User: The target is a DUF2634 domain-containing protein: MKAPLIIDGDLVMKNGEIQMVEGDEELAQSVESILKTRQGEFFMDTEFGLNRDNLLGKQADQDGAHDDIVEAIAQEERIATMDNISFADDRSTRSRSISLSMTKADDGETISLEDVAVES

The starting design is a 91-residue minibinder: NEEEELLREALENAIAQVEGVSDDMAEAFREMADEYLEFGMEEHPRHLVFRRMREYRRKHKDEPGFDKKEVPNIFFKVGKKFVKAAKKILQ

Predicted structure:
């Protein structure tokens, strides 16, 4: 599957052409898009995205955040298994980063994301 | 009715095929299907699966042998099969 390459919310252009991603890179971008979208913000699908209530703020709950991420990634049919979820806090940016290890549904191979930033 | 039987059959197949489903988890999945069918299939089935997962964690997290990573993964695997079957029934 192909999709436009997105970096920091922007399309990437090279020589006047929209750059595209495919294969594992496109799948990784799809998962990242789910994580970076606040659930309810996407008008066309209010279930799309990640519930952030347990992830950020004074009421942060790591077990709840873990469960919310598992639920969010279940939206991506091409992911068969959530193998690992880990968190890192960055005090300088006041953000939490998420790292994932997942198994693909079509071939059973691993796909990973490192340090996906989720902002308050 | 025939639709209820199809959903329950899909769930039992998923329970049998996914490795590591304990008797307690299997019972929880069956109760989840009972709830879904009893209340007219009103809640989005994905939300139902993960609400039930959170309830299961809360109930069992302090028990010896509770696997913090494996339990959500089993709900993920069985839940995707349940959601797929539930969506077919609504079509």

Where do they meet?

Expert: Binder helices 3 and 4 face a target helix running through H66 to Q75, the following loop, and a strand from A80 to D83. The site combines nonpolar residues, including V70, I73 and A74, with acidic ones such as D67 and E71. All structures and binding effects here come from computation, not measurement. Each step is compared with the template, the best design so far.

User: Binder R57, on helix 3, rests against target D63 and forms salt bridges with D63 and D67. What does R57Y do?

Expert: It gives a far poorer predicted binder, with no reliable placement on the target. Tyrosine's bulky, neutral ring probably suits these aspartates badly.

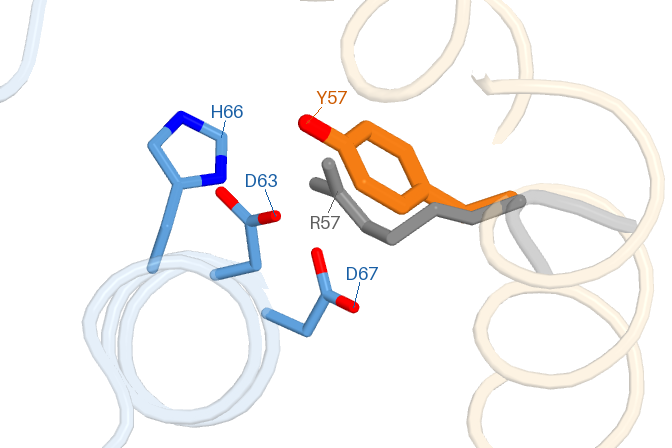
R57Y is laid onto the earlier design's pose, with the old side chain gray, the new one orange, and target D63, H66 and D67 blue. The close-ups each come from a single predicted structure, whose polar contacts are dashed; the text counts only contacts that most of the models share.

User: And R57H, replacing the same salt-bridging arginine?

Expert: It ranks about level, so the template stays. Histidine hydrogen-bonds to target D67, suggesting that a compact polar partner can stand in for the salt bridges.

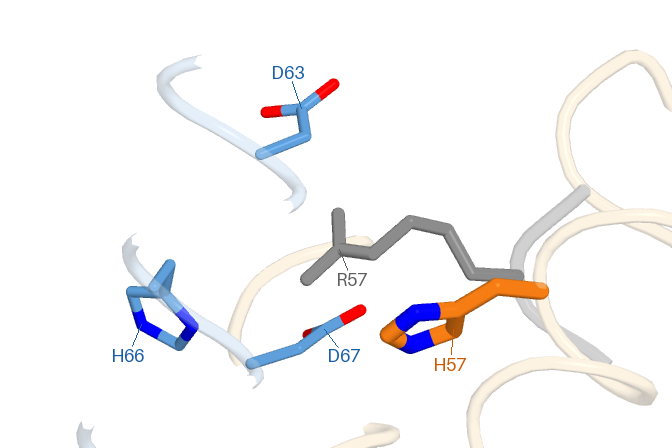
R57H is shown with target D63, H66 and D67.

User: On helix 4, binder N73 hydrogen-bonds to the backbone of target M82. What about N73D?

Expert: This is expected to reduce affinity. The binding geometry is uncertain, but aspartate lacks the amide's hydrogen-bond donor and brings negative charge to an acidic site, either of which could hurt.

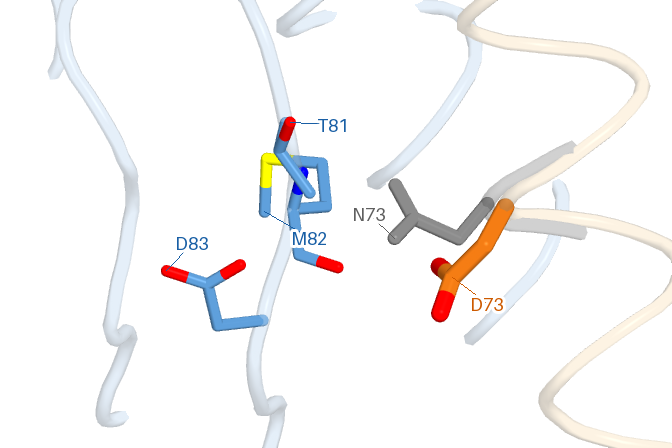
N73D appears beside target T81, M82 and D83.

User: Binder R54 lies against target D67 and pairs with D68 and E71, while binder K80 hydrogen-bonds to the target backbone at A74 and E76. How does R54S+K80A fare?

Expert: It ranks much lower, and no dependable arrangement emerges. Removing long, positive side chains from both helices plausibly costs polar contacts, though their separate effects are unknown.

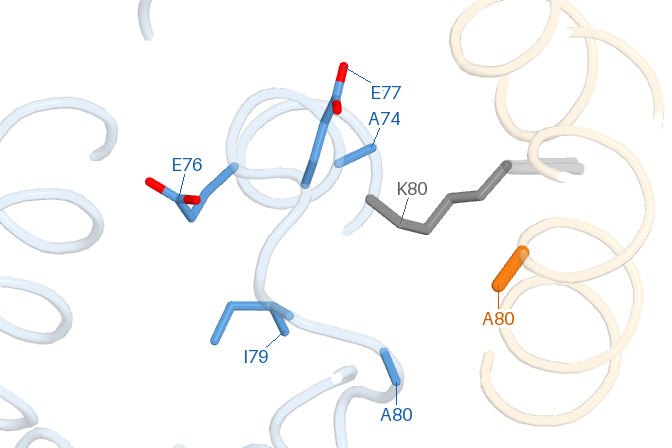
K80A is shown with target A74, E76, E77, I79 and A80.

User: Binder M53, on helix 3, touches target D67. What happens with M53R?

Expert: It is predicted to destabilize the complex greatly. Arginine near an aspartate might seem attractive, but there is no trustworthy structure to explain the result.

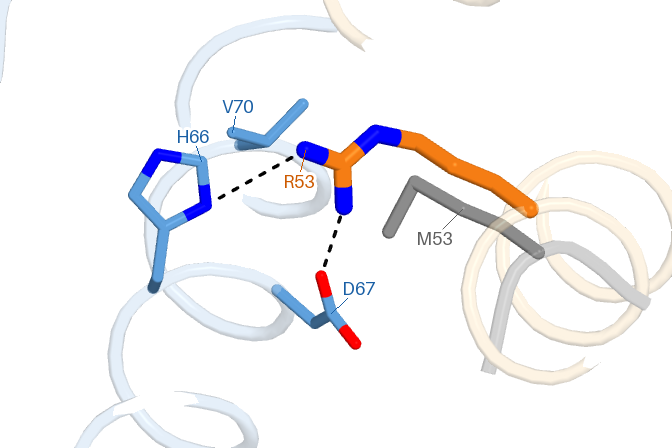
M53R appears with target H66, D67 and V70.

User: Binder F50, on the same helix, sits against target V70, E71 and A74. What about F50M?

Expert: The variant is a much poorer predicted binder, with its placement unresolved. Flexible methionine may be unable to reproduce the broad, rigid surface that the ring presents to the target helix.

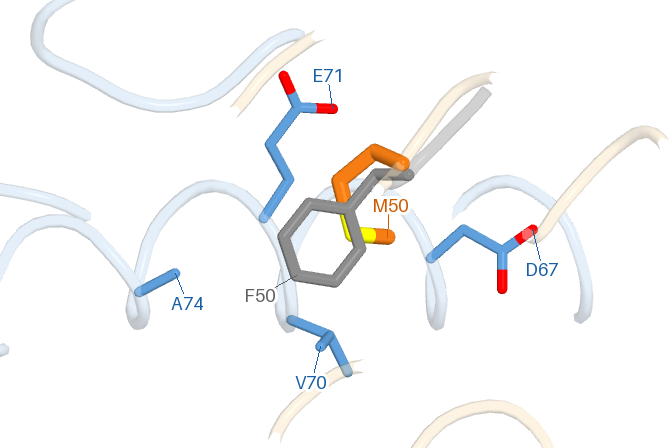
F50M is shown with target D67, V70, E71 and A74.

User: Binder H44 lies in a loop and has no consistent target contact. What does H44N do?

Expert: It is expected to enhance affinity, and the variant becomes the template. N44 hydrogen-bonds to target E47, so the small amide seems to extend the interface to that target loop.

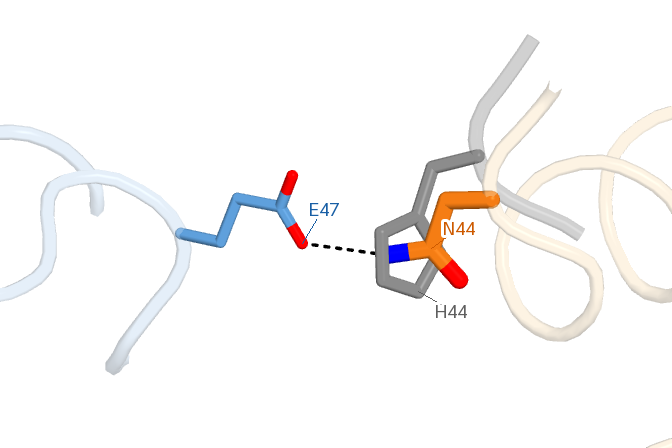
H44N appears beside target E47.

User: In this template, binder R57 still pairs with target D63 and D67. How does R57M compare?

Expert: It ranks far lower and cannot be placed with confidence. Methionine offers length without charge or a donor. Together with the tyrosine and histidine results, this suggests a need for a well-positioned polar group near target D67.

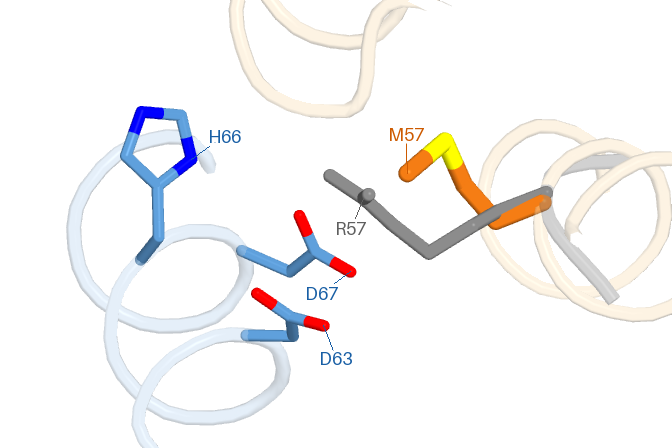
R57M is shown with target D63, H66 and D67.

User: Binder K80, on helix 4, now hydrogen-bonds to the backbone of target E76 and I79. What about K80Q?

Expert: This is a better predicted binder, and the substitution is carried forward. Q80 keeps those bonds and also rests on target A74, although binder R57 stops packing against target D63. A neutral amide may fit this backbone-lined spot better than a charged amine.

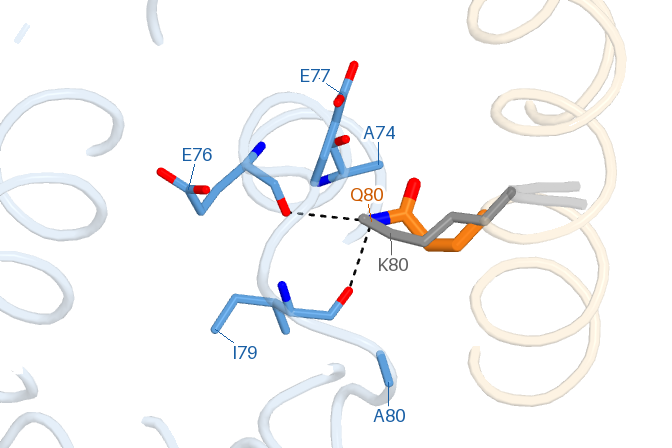
K80Q appears with target A74, E76, E77, I79 and A80.

User: Binder R51, on helix 3, has no lasting target contact, and binder P72, on helix 4, touches target H66. What does R51K+P72E do?

Expert: The pair is predicted to stabilize the complex, and both enter the template. K51 also lacks a steady partner, while E72 hydrogen-bonds to target H66 and lies against H66 and V70, despite the like charge of nearby D67.

Elsewhere, binder N44 gains packing with target E47, and binder R46 gains hydrogen bonds to the target backbone at E47 and E71. Binder H47 loses its contacts with target E47, and binder M53 leaves target D67. E72 looks the likelier contributor, but this step does not separate the substitutions.

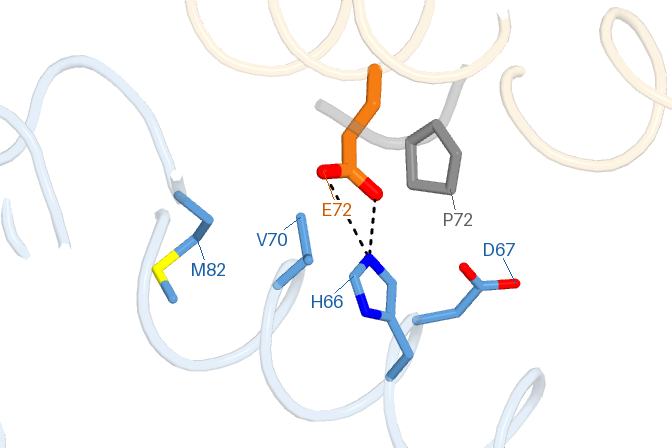
P72E is shown with target H66, D67, V70 and M82.

User: With binder E72 bonded to target H66 and close to D67, what does E72L do?

Expert: It is expected to reduce affinity sharply. Leucine touches target V70 but loses H66, and binder K69 loses its contacts with target M82 and D83. New contacts from binder R46 and K68 do not make up for this. Engaging H66 apparently matters more than relieving the charge repulsion.

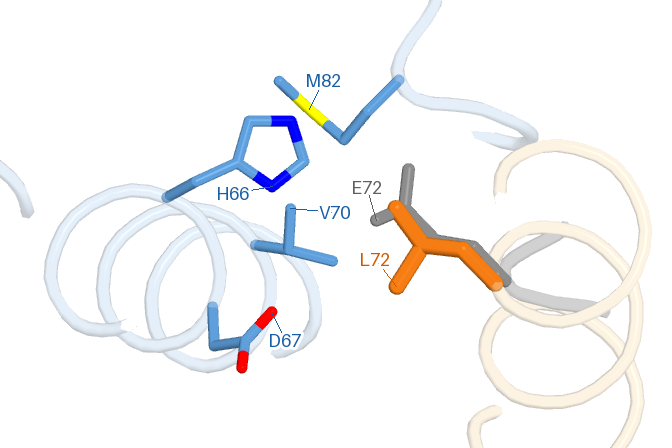
E72L appears with target H66, D67, V70 and M82.

User: How about N44R+E72I, where the old residues hydrogen-bond to target E47 and H66, respectively?

Expert: That variant ranks far below the template. R44 still touches target E47 and I72 touches target V70, but both hydrogen bonds disappear, despite salt bridges gained elsewhere. Isoleucine may share leucine's shortcoming, though R44 could also contribute.

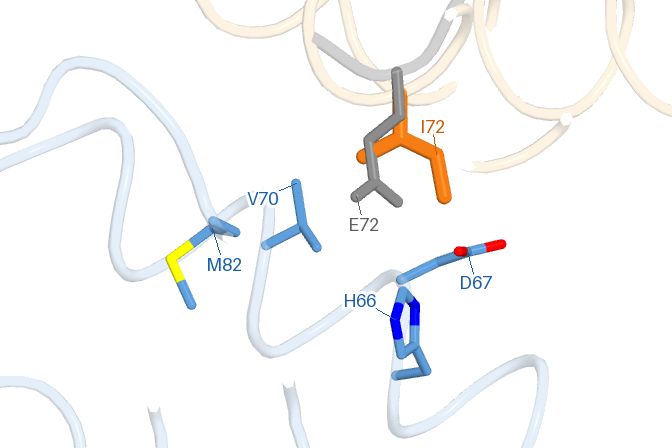
E72I is shown with target H66, D67, V70 and M82.

User: On helix 3, binder H47 hydrogen-bonds to target E71, and binder F50 covers target V70, E71 and A74. What does H47K+F50K give?

Expert: A poorer predicted binder. Both lysines form salt bridges with target E71, while K47 also hydrogen-bonds to target Q39 and K50 pairs with target D68. However, position 50 no longer covers V70 and A74, and binder R46 loses its bonds to the target backbone. The added charge pairs probably cannot repay those losses, although neither substitution is isolated.

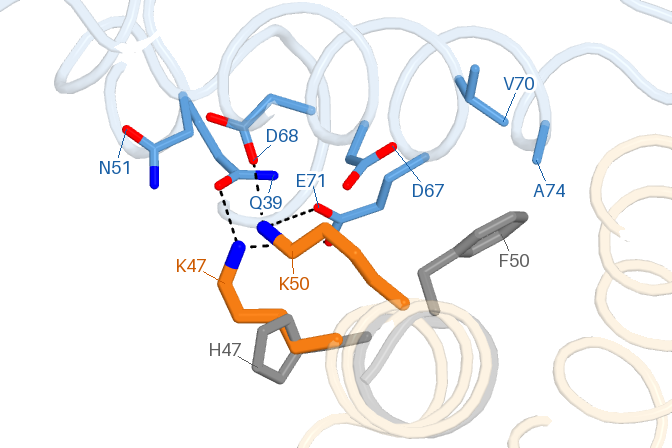
H47K+F50K appears with target residues including Q39, D67, D68, V70, E71 and A74.

User: Binder K69, on helix 4, hydrogen-bonds to the backbone of target M82 and touches D83. What about H47W+K69Y, which also replaces the histidine bonded to target E71?

Expert: The combination is predicted to destabilize the complex severely, leaving no clear binding geometry. Large aromatic rings might crowd these polar contacts, but either substitution could be responsible.

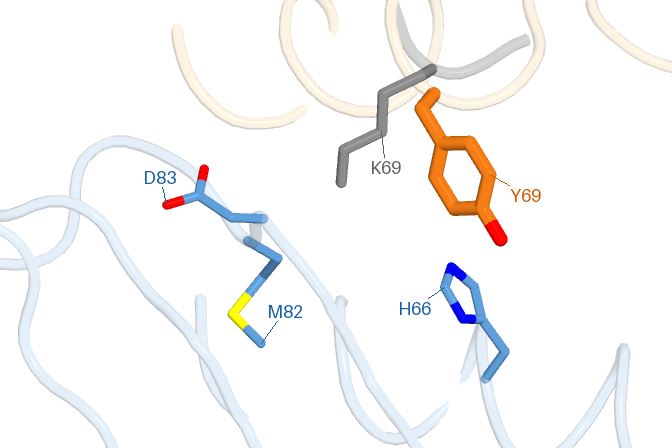
K69Y is shown with target H66, M82 and D83.

User: Farther along helix 4, binder K84 forms a salt bridge with target E77. What does K84A do?

Expert: Predicted affinity is essentially unchanged, and the template keeps K84. Alanine only grazes E77, so the salt bridge seems to add little, perhaps because water competes for the charges.

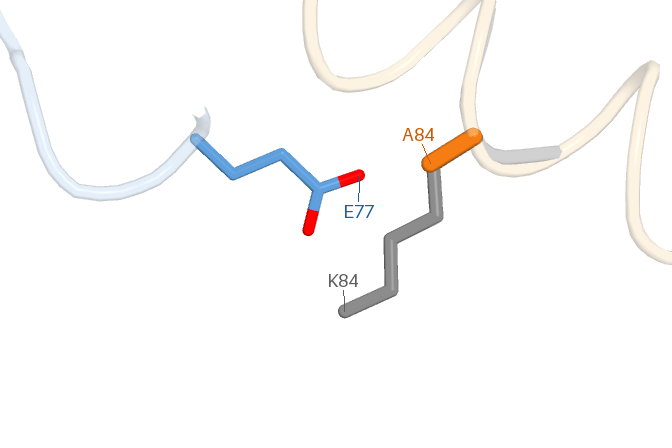
K84A appears beside target E77.

User: And K84H, at that same salt bridge?

Expert: It ranks about the same as the template and is not carried forward. Histidine hydrogen-bonds to target E77. Such different side chains faring alike suggests a tolerant position.

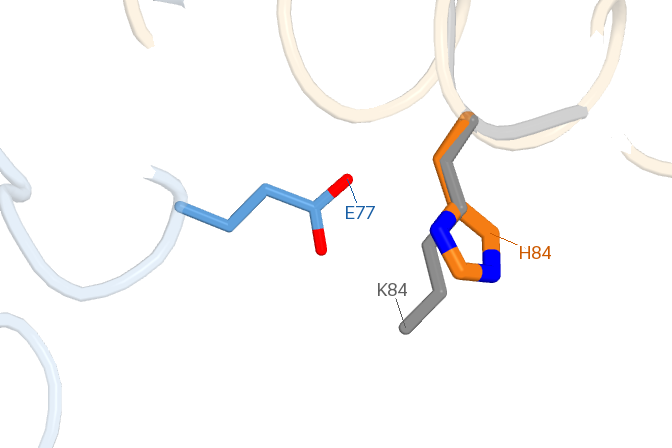
K84H is shown beside target E77.

User: Binder Q80 rests on target A74 and hydrogen-bonds to the backbone of A74, E76 and I79. How does Q80M fare?

Expert: It is expected to reduce affinity. Methionine keeps the A74 packing but makes none of those bonds, and binder F76 loses touch with target I73. Since the side chains are similar in size, the amide is probably what matters.

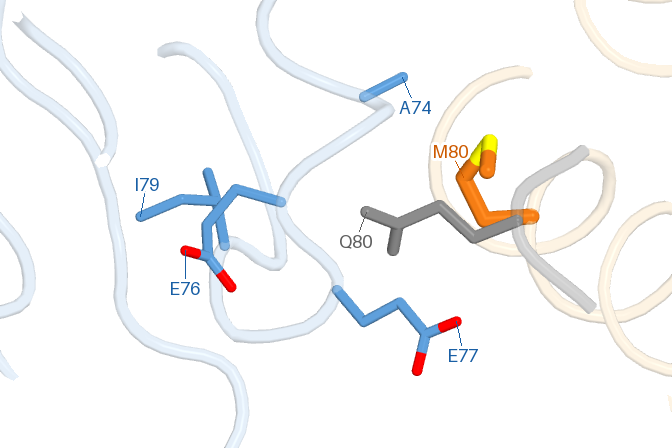
Q80M appears with target A74, E76, E77 and I79.

User: Binder R46, on helix 3, bonds to the backbone of target E47 and E71 and lies against A74 and Q75. What about R46H+Q80K, which also replaces that backbone-binding glutamine?

Expert: This ranks much lower. H46 keeps the E71 bond and packs against target E71, A74 and Q75, but loses E47. K80 touches target A74 and E77 and bonds to the backbone of E76 and I79, but not A74. Histidine's shorter reach may compound the earlier disadvantage of lysine, though their shares are unclear.

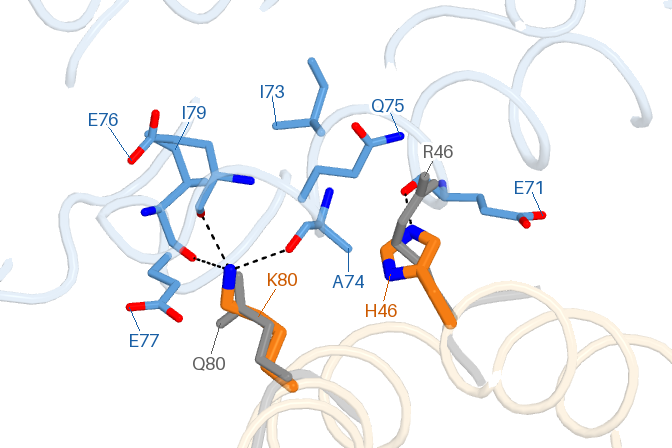
R46H+Q80K is shown with target residues including E71, A74, Q75, E76, E77 and I79.

User: Binder F76, on helix 4, nestles among target V70, I73, A74 and I79 through M82, beside binder Q80 and its backbone bonds. What does F76V+Q80R do?

Expert: It is predicted to destabilize the complex. R80 preserves those bonds and adds contact with target E77, whereas V76 only skims target V70, A74 and A80. Lost nonpolar packing is the likeliest cause, although an effect of arginine cannot be excluded.

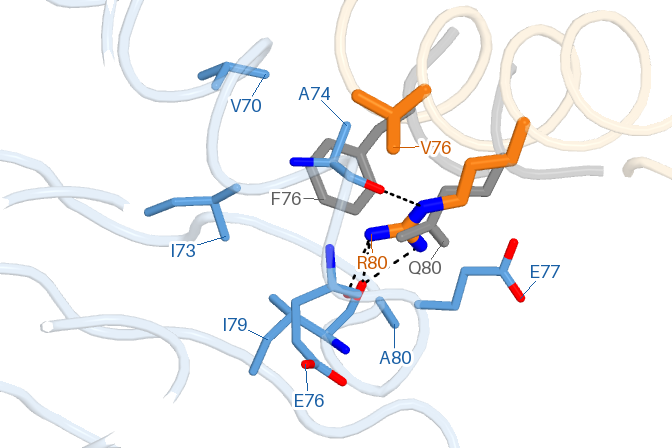
F76V+Q80R appears with target V70, I73, A74, E76, E77, I79 and A80.

User: Which design ranks highest overall?

Expert: The template carrying H44N+R51K+P72E+K80Q, a far better predicted binder than the start, with a confidently modelled interface.

Its sequence is: NEEEELLREALENAIAQVEGVSDDMAEAFREMADEYLEFGMEENPRHLVFKRMREYRRKHKDEPGFDKKEVENIFFKVGQKFVKAAKKILQ

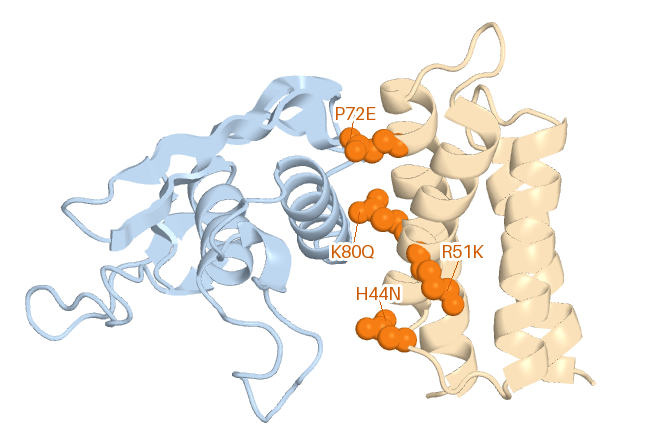
The whole final complex is shown with the target pale blue, the binder pale orange, and side chains that differ from the start as orange spheres.

User: What does this target want from a binder?

Expert: The predictions favor an aromatic center surrounded by well-placed polar groups. Binder F50 and F76 cover the patch around target V70 and A74, though only F50 is examined through a single substitution. Around them, the favored binder residues are asparagine at 44 for target E47, glutamate at 72 for target H66, glutamine at 80 for the target backbone at A74, E76 and I79, and arginine or histidine at 57 for target D67.

The predictions also favor keeping binder M53 and N73, and, on the weaker evidence of paired substitutions, R46, H47, R54 and K69. Position 84 tolerates alanine or histidine, and the role of K51 is unresolved.

They disfavor replacing the central rings, putting nonpolar side chains at 57, 72 or 80, and placing tyrosine at 57 or aspartate at 73. Although the site is acidic, extra positive charge is no dependable route to higher predicted affinity, especially where it displaces packing or hydrogen bonds.